A nanobody against a pectinesterase domain

The target is a pectinesterase catalytic domain-containing protein from lamiids: MQRQFFRDCEIYGTIDFICGDATAVFQNCLIEARTPMAKQYNTITAQHREAEDVESGIVLQNCTIKATHDLEKLNNVTTYLGRPWGIFSRTVIMESYIDTLIDPRGWVEWIESTNKSAVSRRPYYLEYKNRGPGAVTKGRVTWASVTTDPNIASNFTVRQFIKGGEWIPANIPRYLDLS

The starting nanobody, numbered sequentially like the target: QVQLQESGGGLVQAGGSLRLSCAASERTSSFNTIGWFRQGPGKEREFAAAIYTYVNITYYADSVKGRFTISRDNDKNTVYLQMNSLKPDDTAVYYCAASTSNNIDLYYNPGAYDYWGQGTQVTVSS

Structure prediction before any mutation:
Amino acid sequence: MQRQFFRDCEIYGTIDFICGDATAVFQNCLIEARTPMAKQYNTITAQHREAEDVESGIVLQNCTIKATHDLEKLNNVTTYLGRPWGIFSRTVIMESYIDTLIDPRGWVEWIESTNKSAVSRRPYYLEYKNRGPGAVTKGRVTWASVTTDPNIASNFTVRQFIKGGEWIPANIPRYLDLS
Amino acid sequence: QVQLQESGGGLVQAGGSLRLSCAASERTSSFNTIGWFRQGPGKEREFAAAIYTYVNITYYADSVKGRFTISRDNDKNTVYLQMNSLKPDDTAVYYCAASTSNNIDLYYNPGAYDYWGQGTQVTVSS
């Protein structure tokens, strides 16, 4: 298990462009979805946690999630916050600005094969105190969670989730806790 | 079909203790929230306690805080309500409920719960 901290980064892509099985916090990052190829849709995250006892996950805290200018002009491209690459995929988005690009469902299922048993996946998706037109949670899929309870969200801070107070160099700005 | 079955109710003197159990037909981690509600004579069903299963965050009504403790045993598909320092006002039918609602903030609201047990009577004598 690898602990990672990303601060003040700009991250661009279309499909699964923030992905993997690290224990990672992205803080104060610009996350910008681009126009995908024809007939594709965007997925920002694809976290690969495969077992319930693995501590990995992706946390976006105080990030800005928006579309590039070209994508913003399109009305036939769907963008999702993520999809569960791992059976126990874990992604938390908190205290972030989410622009209009995000489909009201928020998250999309991982499609493998129509011949396999449908859905053995048990992702954990949590949204906490996000803002912006894409942060409206009325239409979210039932298997994604929303809350305003800081006692839940505090489990996913730099201090708690990646133990960042112990190892992040002093010259790297950080918020250890919730705002 | 999800089934919830309460047990452990009964008659107890004021100041006493009871432990209620709620056995679920599925793992307790299959639900976002599991809660206990109670309905006293002539009253509406009211919130007592709930547990958010992912990180075991617990919630209590003010009237029971400090006296009741909710916990769960995922291996036994069971949620418990330990009730200490019982008062006559705690006399009620106690219901276990489970929610798949994605809005965790609604833990206190009976309308957010999809599945309900049949209830178990707790009577606290003065």

All structures and outcomes here were computed, and none was measured.

The first variant was V55→I, in the nanobody's CDR2, where valine packed against target N155. It scored about level with the parent, the best design so far, and was not kept. The slightly larger isoleucine touched target I152 instead, apparently an even trade.

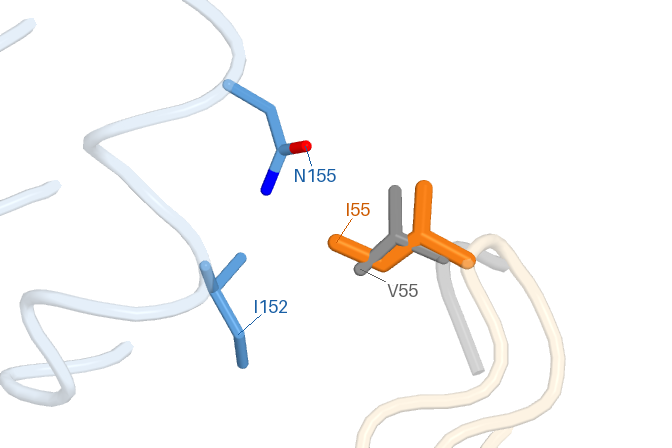
V55→I near target I152 and N155, with the old side chain gray, the new one orange and target residues blue. Here and below, any dashes link polar atoms that lie close in one sampled model; some don't hold up in repeat predictions, and the text doesn't count them.

Nearby, I57→T replaced a side chain resting on target N151 and I152. The ranking hardly moved, and isoleucine stayed. Threonine still reached I152, which suggests that the N151 contact was worth little.

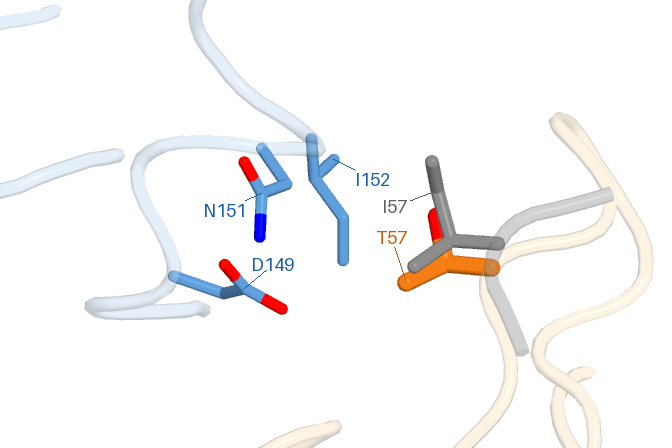
I57→T with target D149, N151 and I152.

V55→A/N103→S shortened both the valine against target N155 and a CDR3 asparagine against target V146. This variant scored far below the parent and was dropped. It could not be placed reliably on the target. Lost packing may have contributed, but neither substitution was tested alone.

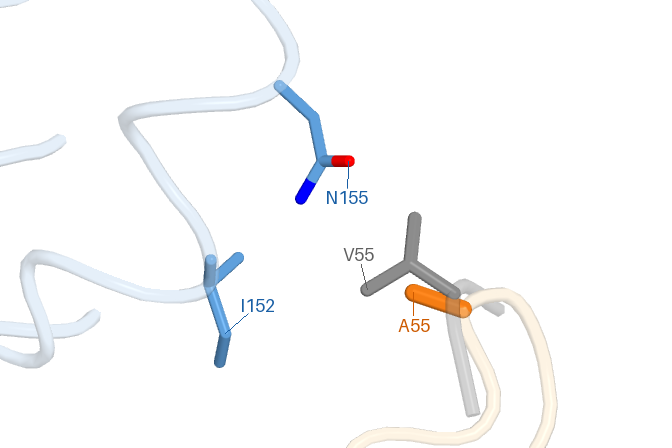
V55→A near target I152 and N155, with the variant laid onto the parent's pose.

T53→L changed a CDR2 residue that had no consistent contact with the target. It ranked better and became the parent. Leucine made no consistent contact either, but the nanobody shifted. Its N32, in CDR1, gained a hydrogen bond to the backbone of target T142, and its Y54 moved from target Y124 onto P123 and W143. Nanobody Y52 lost its contacts with target Y124 and I152. The benefit was probably indirect, perhaps through the way CDR2 was held.

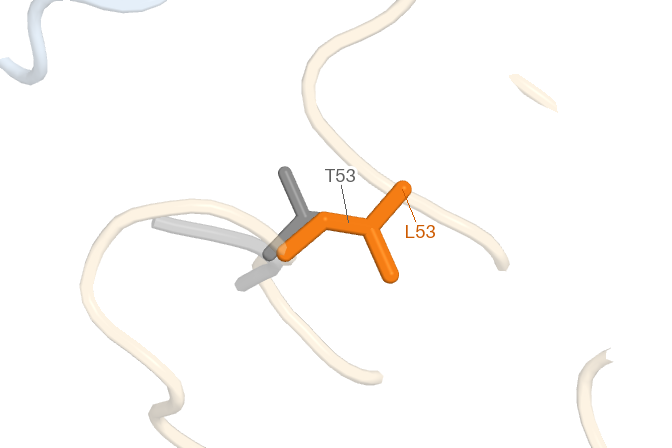
T53→L, with the old binder laid onto the new pose and no target residue close enough to draw.

Y54→W enlarged the ring now lying on target P123 and W143. The variant ranked far worse, and tyrosine stayed. The prediction gave no dependable binding arrangement, so there were no contacts to explain why tryptophan fared badly in this parent.

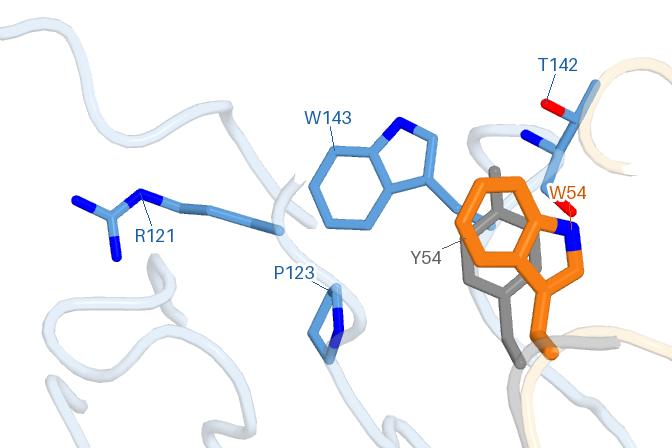
Y54→W with target R121, P123, T142 and W143.

Y52→N/V55→I combined two CDR2 substitutions. The tyrosine had no regular partner at this point, while the valine packed against target Y124. The pair scored above the parent, and both were carried forward. N52 just grazed target S145, and I55 lay against both Y124 and S145. Elsewhere, nanobody N32 gained a hydrogen bond to target S145, and N102 bonded to the backbone of target T137 and R140, although nanobody I104 lost contact with target I152. Removing a bulky ring may have let the loops settle around S145. V55→I alone had been neutral, but in a different pose, so the credit cannot be divided.

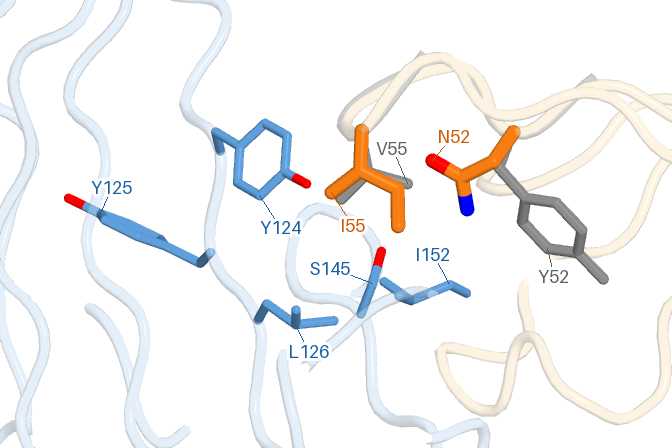
Y52→N/V55→I with target Y124, Y125, L126, S145 and I152.

L53→E put a negative charge in place of the leucine, which still had no lasting target contact. It ranked about the same, so leucine remained. Glutamate formed a salt bridge with target R122, and its backbone hydrogen-bonded to that residue too. An exposed salt bridge often barely repays the water it displaces, which may explain the tie.

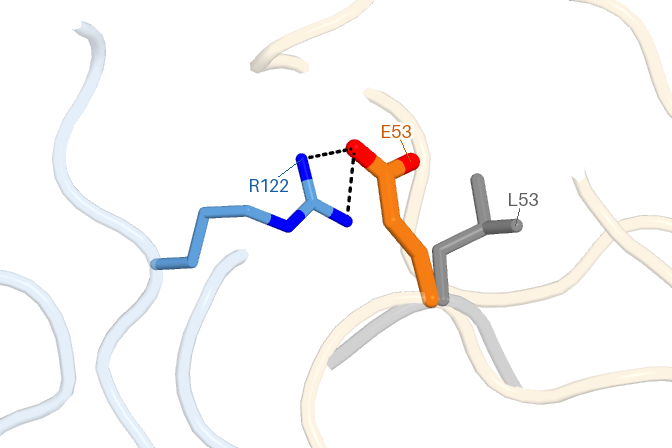
L53→E beside target R122.

L53→Y swapped the same noncontacting leucine for an aromatic ring. This also scored level with the parent and was set aside. Tyrosine packed against target R122 and made a backbone hydrogen bond to it, while nanobody Y54 also reached the arginine. With three very different side chains performing alike, contact from position 53 seemed to add little.

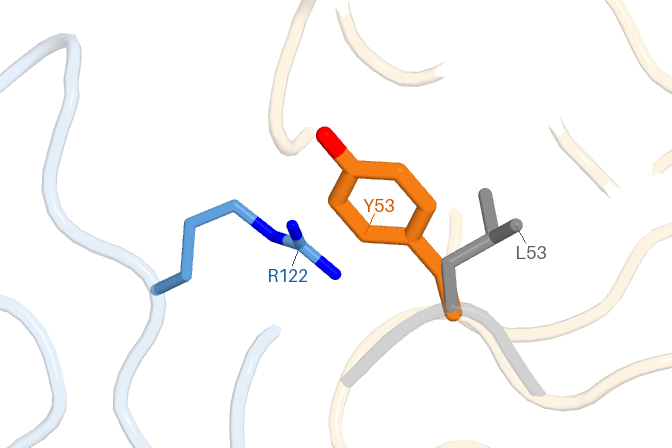
L53→Y beside target R122.

In CDR3, I104→G removed a side chain that packed against target S145 and T147, from a residue whose backbone hydrogen-bonded to that of target V146. The variant fell far below the parent and was discarded. The backbone bond survived, but the packing disappeared, and nanobody Y54 came off target P123. Isoleucine probably both covered this target strand and stiffened the loop, and glycine could do neither.

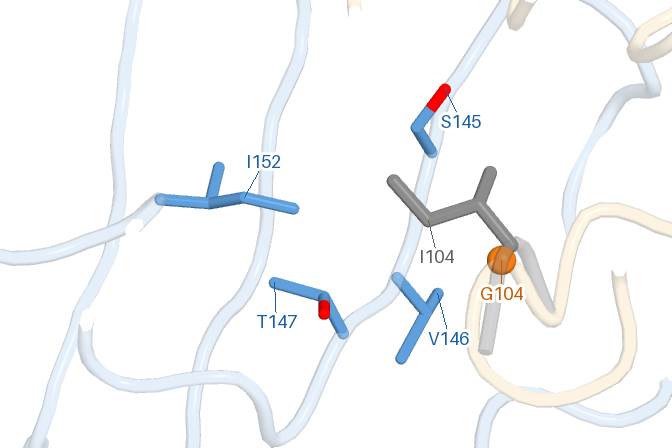
I104→G with target S145, V146, T147 and I152.

Y54→L exchanged the ring on target P123 and W143 for a branched aliphatic side chain. It ranked much worse and was not kept. Leucine held W143 but missed P123, and nanobody N32 lost its hydrogen bonds to target S145 and the A144 backbone. Nanobody I55 slid from target S145 to I152, and N102 gained a bond to the target V141 backbone. Leucine was likely too small to span the patch, unsettling the neighboring contacts.

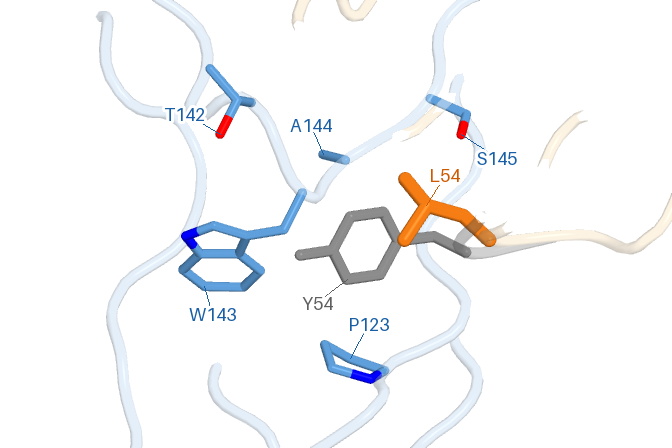
Y54→L with target P123, T142, W143, A144 and S145.

Y54→F/D105→Q removed the hydroxyl from that same ring and the charge from a CDR3 aspartate. The aspartate had hydrogen-bonded to target T147 and T148, including the T148 backbone, and packed against T147. The pair scored far below the parent and was dropped. No convincing complex emerged. Disrupting the aspartate's bonds is a plausible cause, but the effects of the two substitutions cannot be separated.

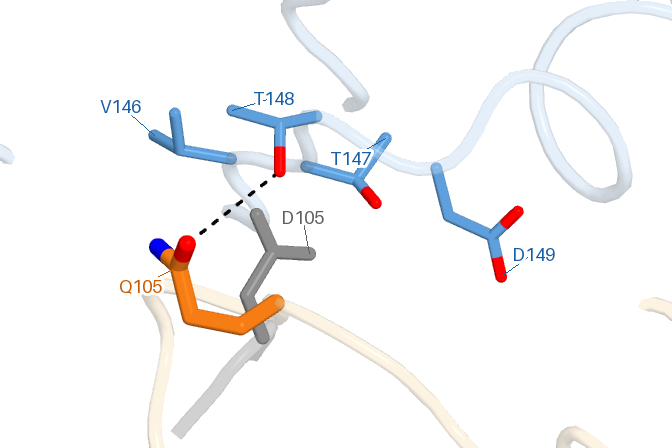
D105→Q with target V146, T147, T148 and D149.

With Y54→I, another aliphatic residue replaced the tyrosine on target P123 and W143. This ranked worse, though by less than leucine had, and tyrosine stayed. Isoleucine also kept only W143. Nanobody I55 again moved from target S145 to I152, and N102 picked up packing against target R140. Missing P123 may again have been the cost, and N32 keeping its hydrogen bonds may have softened it.

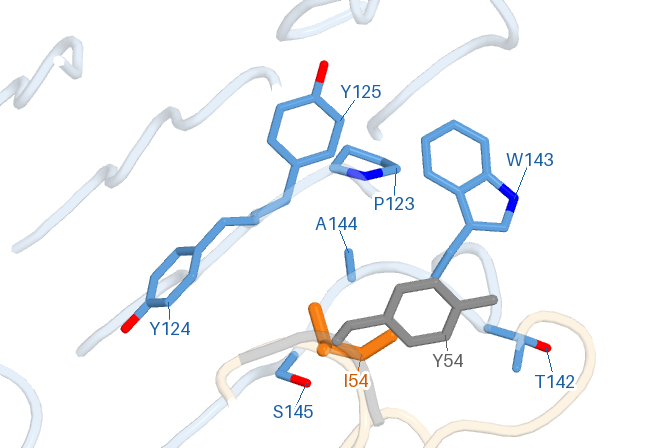
Y54→I with target P123, Y124, Y125, T142, W143, A144 and S145.

N32→R altered the CDR1 asparagine that hydrogen-bonded to target S145 and to the backbone of T142 and A144. The variant ranked far worse and was rejected. Its position on the target was uncertain. A short amide can both donate and accept hydrogen bonds at close range, whereas arginine's long side chain only donates and probably did not fit.

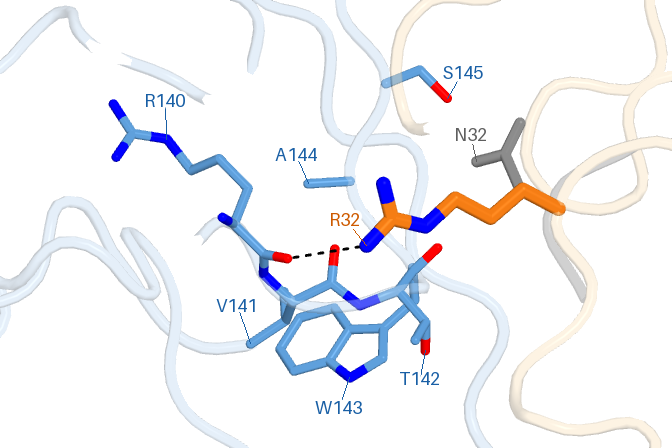
N32→R with target R140, V141, T142, W143, A144 and S145.

D105→W put a large ring in place of the aspartate bonded to target T147 and T148. It scored far below the parent, and aspartate remained. Here too, no reliable complex was predicted. A compact carboxylate suits threonine hydroxyls and backbone NH groups, and tryptophan likely removed those bonds while crowding the site.

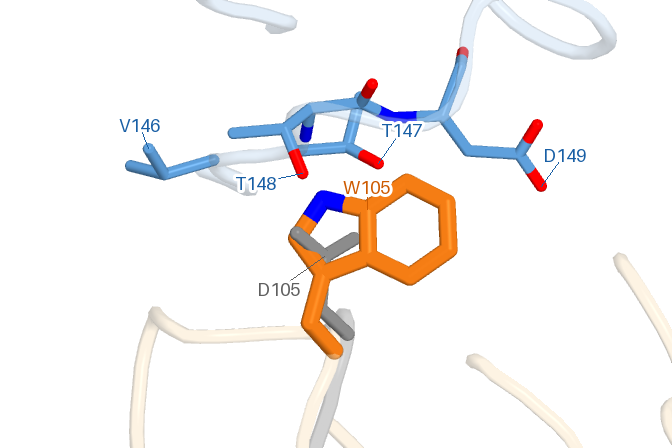
D105→W near target V146, T147, T148 and D149, with the variant laid onto the parent's pose.

N103→D added a charge to a CDR3 residue that only brushed target V146. The variant ranked alongside the parent and was not adopted. Aspartate brushed V146 just as lightly, while nanobody Y54 gained contact with target R122 and N102 lost its bond to the target T137 backbone. A side chain so little engaged could presumably take a charge at little cost.

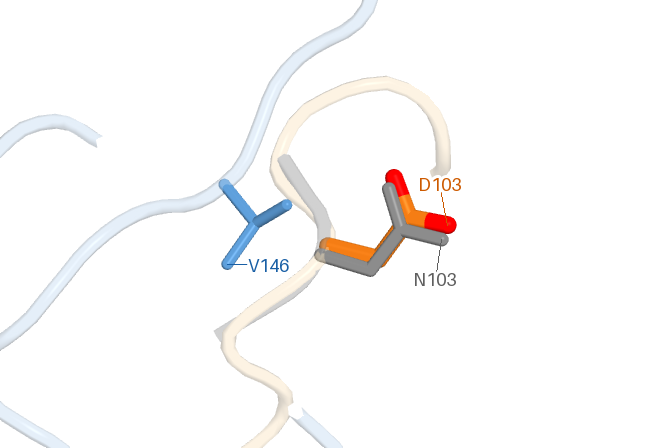
N103→D beside target V146.

Y54→W was then made in the parent carrying N52 and I55, where tyrosine still lay on target P123 and W143. It scored above the parent and was kept. Tryptophan held both contacts and extended to target R122, its broad face well suited to lying against proline and arginine. Nanobody N102 traded its bonds to the backbone of target T137 and R140 for bonds to that of V141 and A144, and packed against R140. Nanobody I55 lost contact with target S145. The same substitution had ranked far worse before Y52→N/V55→I, so that pair probably made room for the larger ring or changed its approach.

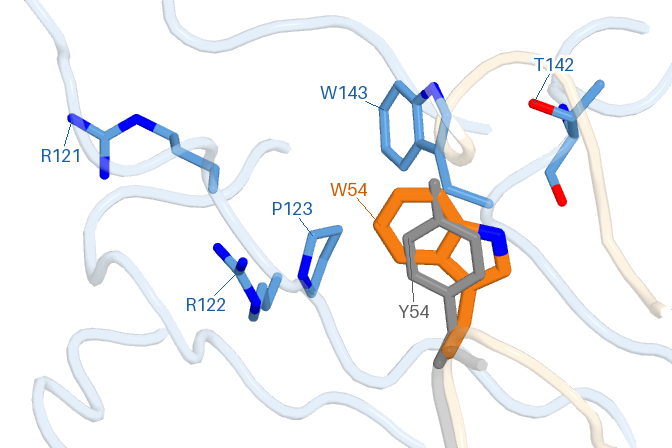
Y54→W with target R121, R122, P123, T142 and W143.

The best design overall carried Y52→N/T53→L/Y54→W/V55→I. It ranked far better than the start, and its interface was predicted with confidence: QVQLQESGGGLVQAGGSLRLSCAASERTSSFNTIGWFRQGPGKEREFAAAINLWINITYYADSVKGRFTISRDNDKNTVYLQMNSLKPDDTAVYYCAASTSNNIDLYYNPGAYDYWGQGTQVTVSS

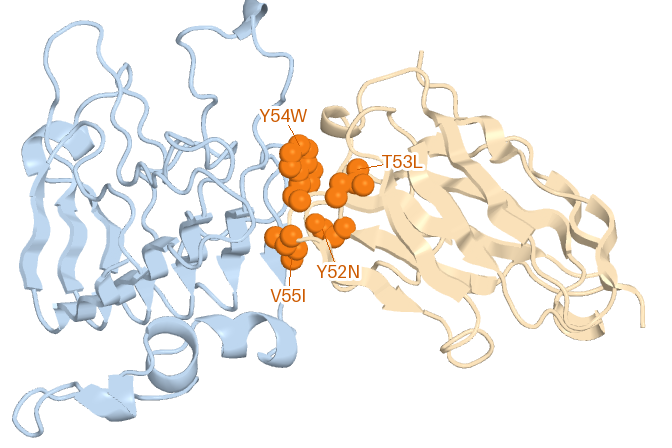
The final complex, with the target pale blue, the nanobody pale orange and side chains that differ from the start as orange spheres.

The predictions favor a binder that follows the target from R140 to T148 with short polar side chains and backbone hydrogen bonds. On the nanobody, that means asparagine at 32 for target T142, A144 and S145, and aspartate at 105 for target T147 and T148. Between them, it means isoleucine at 104, covering target S145 and T147 while its backbone pairs with V146. Nanobody N102 also bonded along this stretch, though it was never varied.

On target R122, P123 and W143, the predictions favor a broad aromatic at nanobody position 54. Tryptophan did best, but only alongside N52 and I55, which ended up against target S145 and Y124 respectively. Nanobody positions 57 and 103 tolerated modest changes, and leucine, glutamate and tyrosine served about equally at 53. The choices to avoid are leucine or isoleucine at 54, glycine at 104, and bulky replacements such as arginine at 32 or tryptophan at 105.